# Design review: a minibinder against an Enterococcus transglycosylase

A phenylalanine on a loop between two helices is the landmark of this site on the target, a transglycosylase from Enterococcus. The starting design, a 94-residue minibinder, gathers several side chains around it.

Target sequence: MSEQLFVCNKCGTYTPLVQKSDRLPDSVEHHYAECQSCGYRSTFFYTNPKIKALLNKQKNTPFLTKKKERLTKEIKKHMDKLRNKIESEEGNHAEIKSS

Starting binder sequence: SSPEMTPMEAALALLKNPEVKGGIKIAKKVVEEAEKSGEELTMAEYLKKVAEKLKKEGSEEALKTAETLEKLADDPNLNASESLSSEFLKALES

Folding the sequences together gives this model.
Amino acid sequence: MSEQLFVCNKCGTYTPLVQKSDRLPDSVEHHYAECQSCGYRSTFFYTNPKIKALLNKQKNTPFLTKKKERLTKEIKKHMDKLRNKIESEEGNHAEIKSS
Amino acid sequence: SSPEMTPMEAALALLKNPEVKGGIKIAKKVVEEAEKSGEELTMAEYLKKVAEKLKKEGSEEALKTAETLEKLADDPNLNASESLSSEFLKALES
């Protein structure tokens, strides 16, 4: 019986990572891995309805085709933009001046 | 702070695991066979075919890797973490 085990980058424990998602404002979903030992949350990506529509199309597009490459680039562009927006806002909102 | 591994990154790391000799070669062979036959494979189908060949190799490490690849192929976040197909194959060669 093999198990999918990974080393947590935060605590170093060799455990399965649990994948979770949380719903955020504006129909955004936050997808992350949660370490079962220490609870550290490592973000995979964020999605929104536009990105989800593209992902559904990409899922069924064959590997190593120009169509797959084009869809993947488009998805990554949208995902990077969304992540930057969210994490910039979290930094502004959650940042506490403690100089 | 170091990021955690996505399902796609985990698949790449498993194929590059030095304890599974020939994992990269098997991954490339599946591409070659699909191109020769004209078979169109999604990423999930591709990983399952790689896992199938690893099971036939039959070493303990290959069998363990094959089972993990099958789980990753069924992971709902696989395609969302998917890299460019060309980048994936180039990463296997580095």

All structures here are computed, and all outcomes come from scoring their interfaces rather than from measurement.

That phenylalanine, target Phe63, meets binder Met43, Tyr46 and Phe88, while neighbouring target Leu64 meets binder Val31 and Leu89. The binder's fifth helix rests on target Phe45, Leu55 and Lys59, and its N-terminus reaches the strands carrying target Phe6 and Phe44. Every mutation is made in the binder and judged against the parent sequence, the best design at that point.

## Trial 1: p.Asn79Pro

With p.Asn79Pro in helix 5, the modelled interface deteriorates sharply. Binder Asn79 hydrogen-bonds to the backbone of target Leu55 and rests against target Lys59. Proline cannot donate a hydrogen bond and restricts the backbone, either of which may matter in this sequence context, but the variant cannot be placed reliably enough to tell. The parent sequence stays.

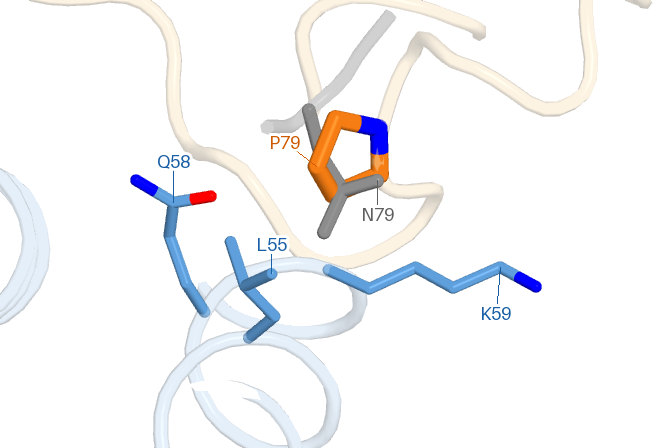
Binder p.Asn79Pro is overlaid on the parent pose, with the old side chain gray, the new one orange, and target Leu55, Gln58 and Lys59 blue. Dashes in these pictures mark polar contacts in a single prediction; the discussion ignores those that don't recur across predictions.

## Trial 2: p.Glu4Gln, p.Ala80Leu and p.Ser85Ala

Together, p.Glu4Gln, p.Ala80Leu and p.Ser85Ala are strongly disfavored by the calculation and are dropped. Binder Glu4 hydrogen-bonds to target Asn9 and Ser42, binder Ala80 sits against target Phe45 and Leu55, and binder Ser85 bonds to the backbone of target Leu64. No dependable complex emerges, and the effects of lost charge, added bulk and a missing hydroxyl cannot be separated.

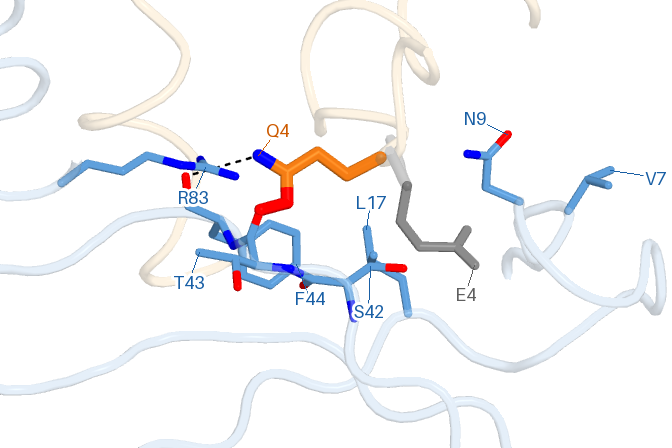
Binder p.Glu4Gln is shown near target Asn9, Leu17, Ser42 and Arg83.

## Trial 3: p.Met43Phe, p.Leu72His and p.Leu84Tyr

Predicted affinity falls steeply with p.Met43Phe, p.Leu72His and p.Leu84Tyr. Binder Met43 touches target Phe63, binder Leu84 lies along target Glu69, Thr72 and Lys73, and binder Leu72 has no lasting target contact. The new rings may crowd the interface, or histidine may unsettle the binder's fold, but the binding geometry is too uncertain to say. None is retained.

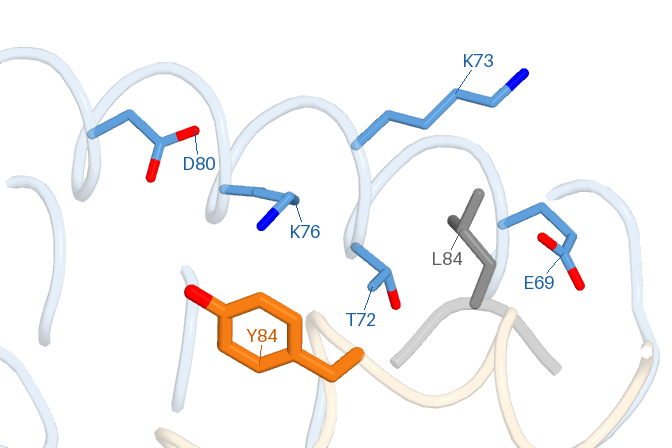
Binder p.Leu84Tyr is overlaid on the parent pose beside target Glu69, Thr72, Lys73 and Lys76.

## Trial 4: p.Ser85Leu

The helix 6 mutation p.Ser85Leu is far inferior by the score. Binder Ser85 nestles against target Phe63 and Leu64, hydrogen-bonding to the latter's backbone and, through its own backbone, to target Glu69. Leucine yields no trustworthy placement, plausibly because it lacks the hydroxyl and needs more room beside the target loop. Serine stays.

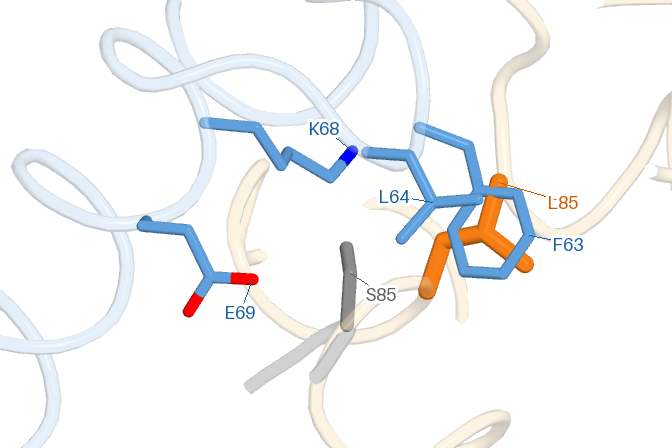
Binder p.Ser85Leu is overlaid on the parent pose among target Phe63, Leu64, Lys68 and Glu69.

## Trial 5: p.Asp75Asn

Predicted binding is greatly reduced by p.Asp75Asn, in the loop before helix 5. Binder Asp75 hydrogen-bonds to target Gln19, whereas the variant has no well-defined binding mode. Since asparagine is nearly the same size, the likely loss is the carboxylate, a stronger acceptor for a glutamine amide. The parent sequence keeps aspartate.

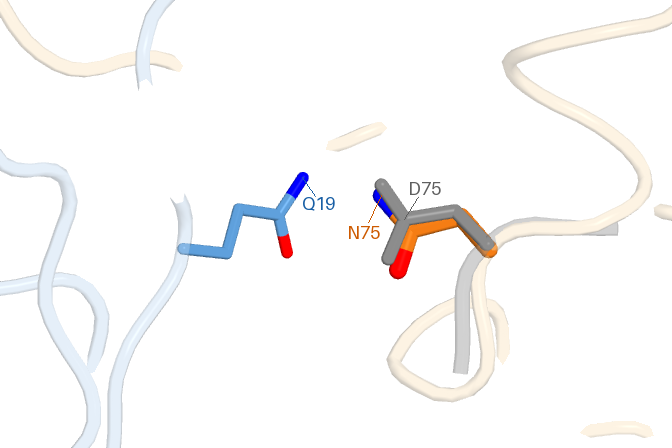
Binder p.Asp75Asn is overlaid on the parent pose next to target Gln19.

## Trial 6: p.Ser2Ala, p.Glu4Asp and p.Glu67Gln

Combining p.Ser2Ala, p.Glu4Asp and p.Glu67Gln leaves predicted binding essentially unchanged. Binder Asp4 gives up the bond to target Asn9, but hydrogen-bonds to target Ser42, touches target Thr43 and forms a salt bridge with target Arg83. Binder position 2 loses its glancing contacts, and position 67 its hydrogen bond to target Ser2. Elsewhere, the backbone of binder Asn79 gains a bond to target Gln58. Gains and losses may cancel, and the set is not adopted.

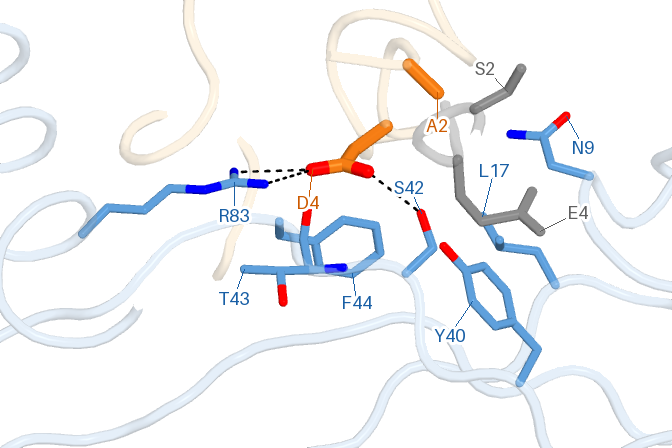
Binder p.Glu4Asp and p.Ser2Ala appear with target Asn9, Tyr40, Ser42, Thr43 and Arg83.

## Trial 7: p.Glu4Phe

With p.Glu4Phe in the N-terminal loop, the modelled interface improves. Glutamate's hydrogen bonds to target Asn9 and Ser42 give way to packing against target Cys8, Leu17 and Ala33. Nearby, binder Ser2 now bonds to target Ser42, and binder Pro3 meets target Tyr40. Covering this nonpolar patch with a ring appears to be worth more than polar bonds that compete with water. Phe4 joins the parent sequence.

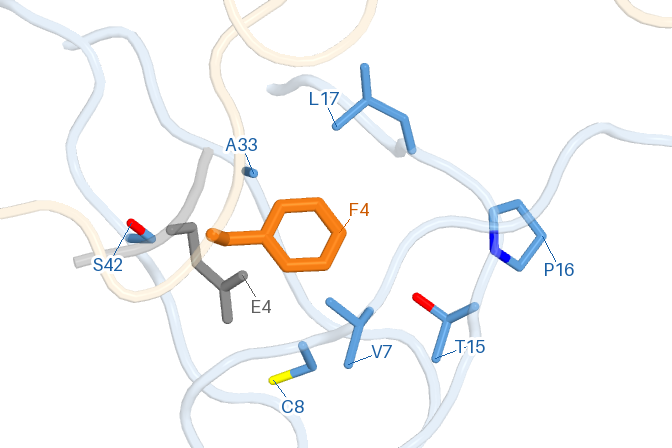
Binder p.Glu4Phe is shown with target Cys8, Leu17, Ala33 and Ser42.

## Trial 8: p.Leu41Ile, p.Tyr46Pro and p.Ala80Ile

The calculation strongly disfavors p.Leu41Ile, p.Tyr46Pro and p.Ala80Ile together, and they are set aside. Binder Leu41 shares a main-chain hydrogen bond with target Phe63, which binder Tyr46 also touches, while binder Ala80 faces target Phe45 and Leu55. Proline could disrupt helix 3, and the branched isoleucines could fit poorly. Without a credible complex, no single mutation can be blamed.

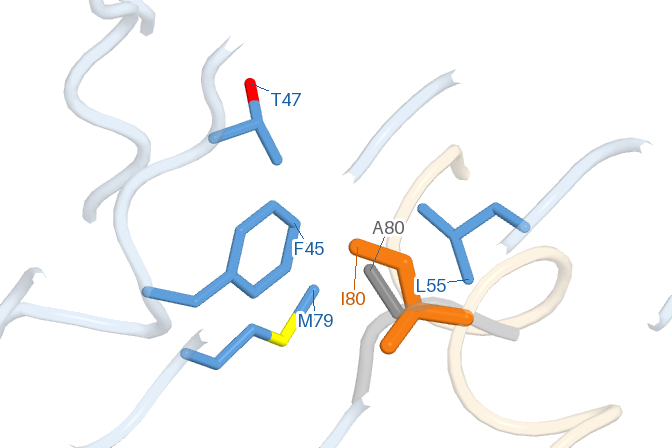
Binder p.Ala80Ile appears among target Phe45, Thr47, Leu55 and Met79.

## Trial 9: p.Pro7Tyr

Introducing p.Pro7Tyr in helix 1 makes predicted affinity fall sharply. Binder Pro7 lies against target Gln19 and Phe44, and with tyrosine the binder's position becomes uncertain. The large ring probably lacks room where the helix approaches these target strands. Proline remains.

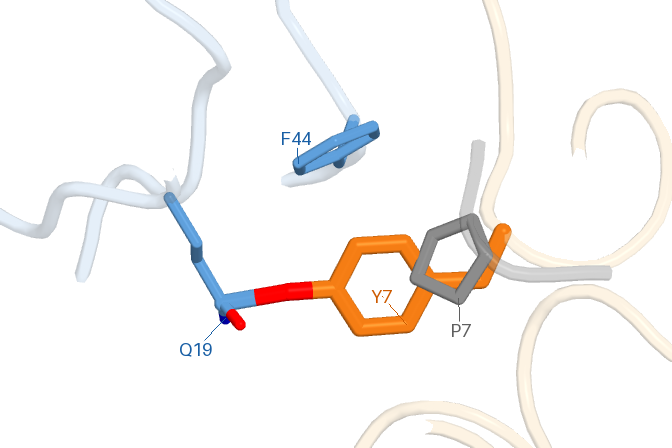
Binder p.Pro7Tyr is shown beside target Gln19 and Phe44.

## Trial 10: p.Asn79Ala

The p.Asn79Ala variant is far inferior by the score and is discarded. In this parent sequence, binder Asn79 hydrogen-bonds to target Leu55 and Gln58 and leans on target Lys59. Alanine removes the side-chain amide and may offer too little in exchange, although no reliable pose is available to confirm this.

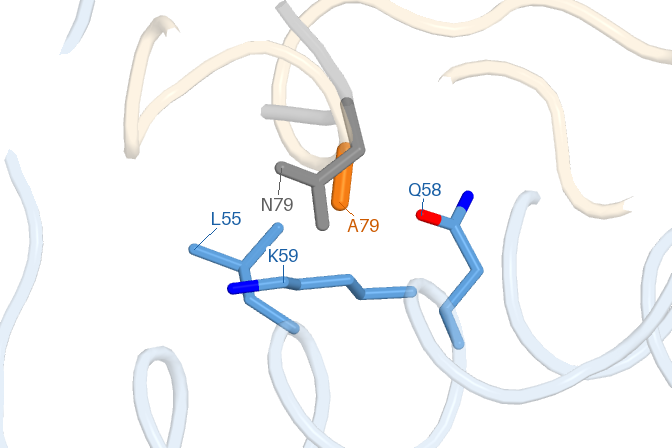
Binder p.Asn79Ala appears with target Leu55, Gln58 and Lys59.

## Trial 11: p.Phe4Glu, p.Glu40Lys and p.Leu89Lys

The modelled interface deteriorates severely under p.Phe4Glu, p.Glu40Lys and p.Leu89Lys. These remove the ring from target Cys8, Leu17 and Ala33, reverse a charge beside target Pro62, and replace a nonpolar partner of target Leu64 with a charged one. The variant docks unconvincingly. Because the starting design has a defined interface with Glu4, one or both lysines probably contribute. The parent sequence stands.

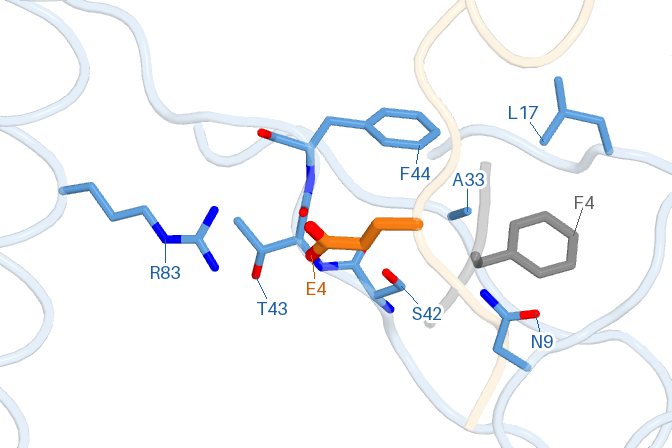
Binder p.Phe4Glu is overlaid on the parent pose near target Leu17, Ala33, Ser42 and Arg83.

## Trial 12: p.Phe4Asn

On its own, p.Phe4Asn greatly reduces predicted binding. Binder Phe4 covers target Cys8, Leu17 and Ala33, and its replacement leaves no secure binding mode. A short polar amide is presumably a poor match for this hydrophobic surface. Phenylalanine is kept.

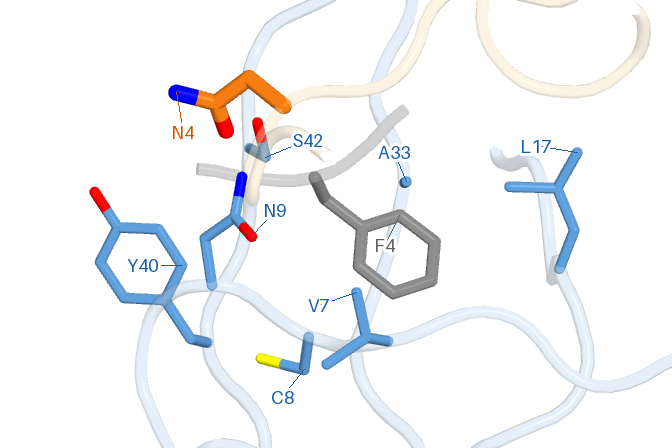
Binder p.Phe4Asn is overlaid on the parent pose near target Cys8, Asn9, Leu17 and Ala33.

## Trial 13: p.Asn79Pro

Made in the parent sequence carrying Phe4, p.Asn79Pro raises predicted affinity. Binder Pro79 loses asparagine's side-chain bonds to target Leu55 and Gln58, yet keeps a backbone bond to target Gln58 and contact with target Lys59. Its rigid ring may steady the local backbone as alanine cannot, though the contacts alone do not explain the gain.

The same mutation is strongly disfavored in trial 1, where the background differs only at position 4. One reading is that Phe4 anchors the binder well enough to make the exchange worthwhile. Pro79 is carried forward.

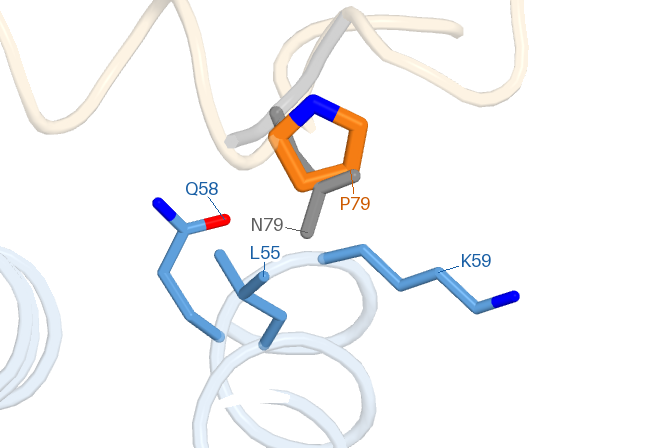
Binder p.Asn79Pro is shown with target Leu55, Gln58 and Lys59.

## Trial 14: p.Pro7Ser

The p.Pro7Ser variant is about level by the score. Binder Pro7 now only grazes target Gln19, and serine makes no persistent contact. Meanwhile, binder Phe4 trades contact with target Thr15 for target Ser42. Alongside the tyrosine result, this suggests that position 7 needs compactness more than proline itself. The parent sequence is unaltered.

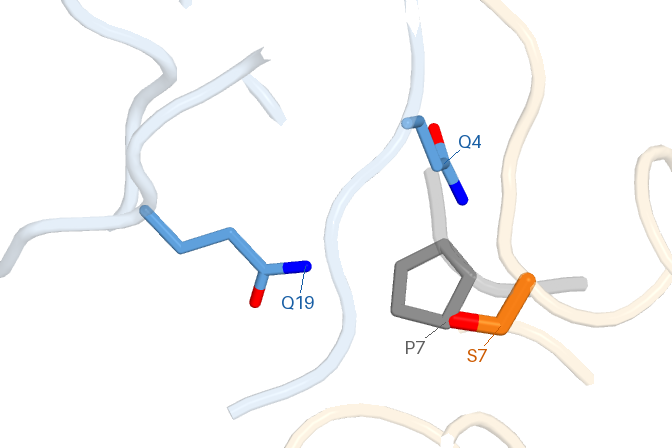
Binder p.Pro7Ser appears near target Gln4 and Gln19.

## Trial 15: p.Asp75Met

Predicted affinity falls a long way with p.Asp75Met. Methionine is ill-suited to replace the hydrogen bond from binder Asp75 to target Gln19, and the modelled complex is unreliable. With both a neutral amide and a nonpolar chain faring badly, the carboxylate seems to be what counts. Aspartate stays.

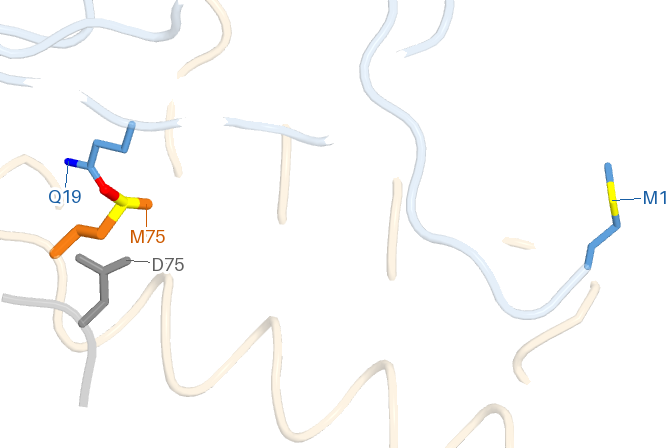
Binder p.Asp75Met is shown beside target Met1 and Gln19.

## Trial 16: p.Ser1Asn, p.Lys64Arg and p.Asn77Leu

Together, p.Ser1Asn, p.Lys64Arg and p.Asn77Leu are favored by the calculation. In helix 5, binder Asn77 hydrogen-bonds to target Gln19 and touches target Phe45. Leucine gives up that bond and fits against target Gln19, His31, Phe44 and Phe45, a largely aromatic surface suited to a nonpolar side chain.

Binder Asn1 reaches target Leu5 and Tyr14, where serine has no stable partner, while neither residue at binder position 64 holds a target contact. The new packing plausibly explains the gain, but no mutation is tested alone. All three enter the parent sequence.

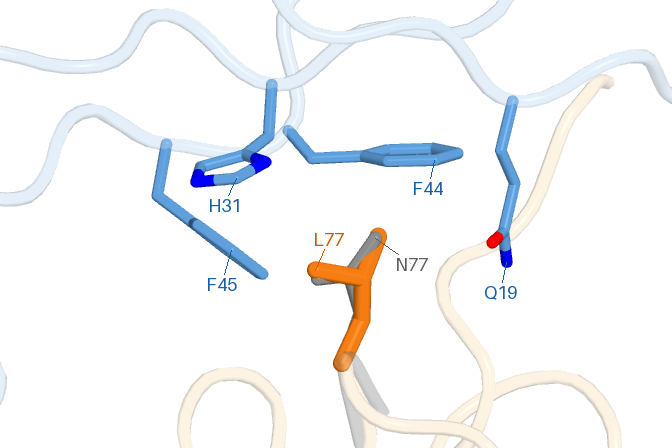
Binder p.Asn77Leu appears among target Gln19, His31, Phe44 and Phe45.

## Trial 17: p.Asn1Ile, p.Leu41Phe and p.Leu89Lys

With p.Asn1Ile, p.Leu41Phe and p.Leu89Lys, predicted binding is greatly reduced. The binder shifts, and none of the new residues engages the target steadily. Binder position 1 leaves target Leu5 and Tyr14, position 41 loses its main-chain bond to target Phe63, and position 89 releases target Leu64. Binder Phe4 also parts from target Phe6. A disturbed grip on the target loop is a plausible cause, but individual effects are unresolved. None is kept.

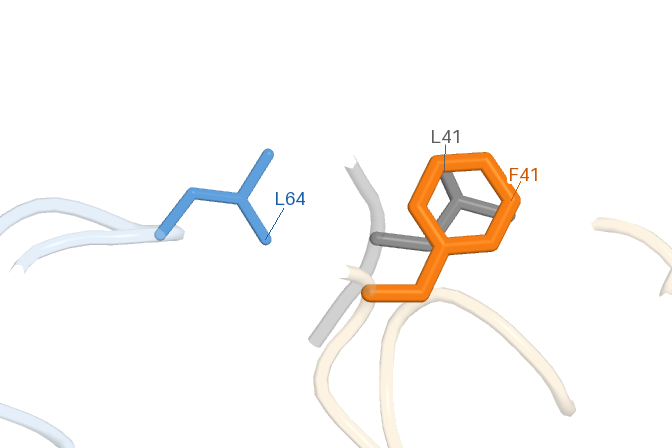
Binder p.Leu41Phe is shown near target Leu64, with the parent binder overlaid on the new pose.

## The resulting design

The best design overall comes from trial 16 and carries p.Ser1Asn, p.Glu4Phe, p.Lys64Arg, p.Asn77Leu and p.Asn79Pro. It is far superior to the start by the score, and its interface is predicted with confidence.

Final binder sequence: NSPFMTPMEAALALLKNPEVKGGIKIAKKVVEEAEKSGEELTMAEYLKKVAEKLKKEGSEEALRTAETLEKLADDPLLPASESLSSEFLKALES

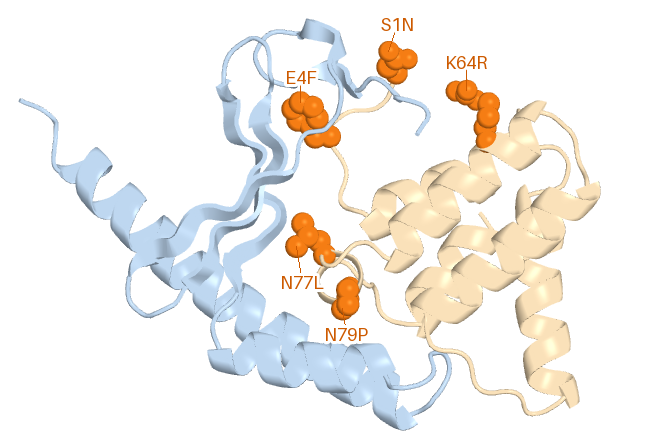
The whole final complex shows the target in pale blue and the binder in pale orange, with side chains that differ from the start as orange spheres.

## What this target wants from a binder

On the target's strands, the predictions favor nonpolar packing. The clearest case is phenylalanine at binder position 4, over target Cys8, Leu17 and Ala33. Leucine at binder position 77, against target His31, Phe44 and Phe45, fits the pattern, although its support comes from a combined trial. Proline is favored at binder position 79 with Phe4 present but not with Glu4, so a disfavored mutation can merit retesting in a new background.

The calculations also favor keeping particular polar groups: the carboxylate of binder Asp75 for target Gln19, and the small hydroxyl side chain of binder Ser85 for the backbone of target Leu64. Around target Phe63 and Leu64, the best model preserves the main-chain bond from binder Leu41 and the hydrophobic or aromatic side chains of binder Val31, Met43, Tyr46, Phe88 and Leu89.

In the binder, the predictions argue against asparagine at position 4, bulk at 7 or 85, loss of charge at 75, and alanine at 79. Larger residues at 80, replacements at 41, proline at 46 and lysine at 89 also warrant caution, though they appear only in disfavored combinations.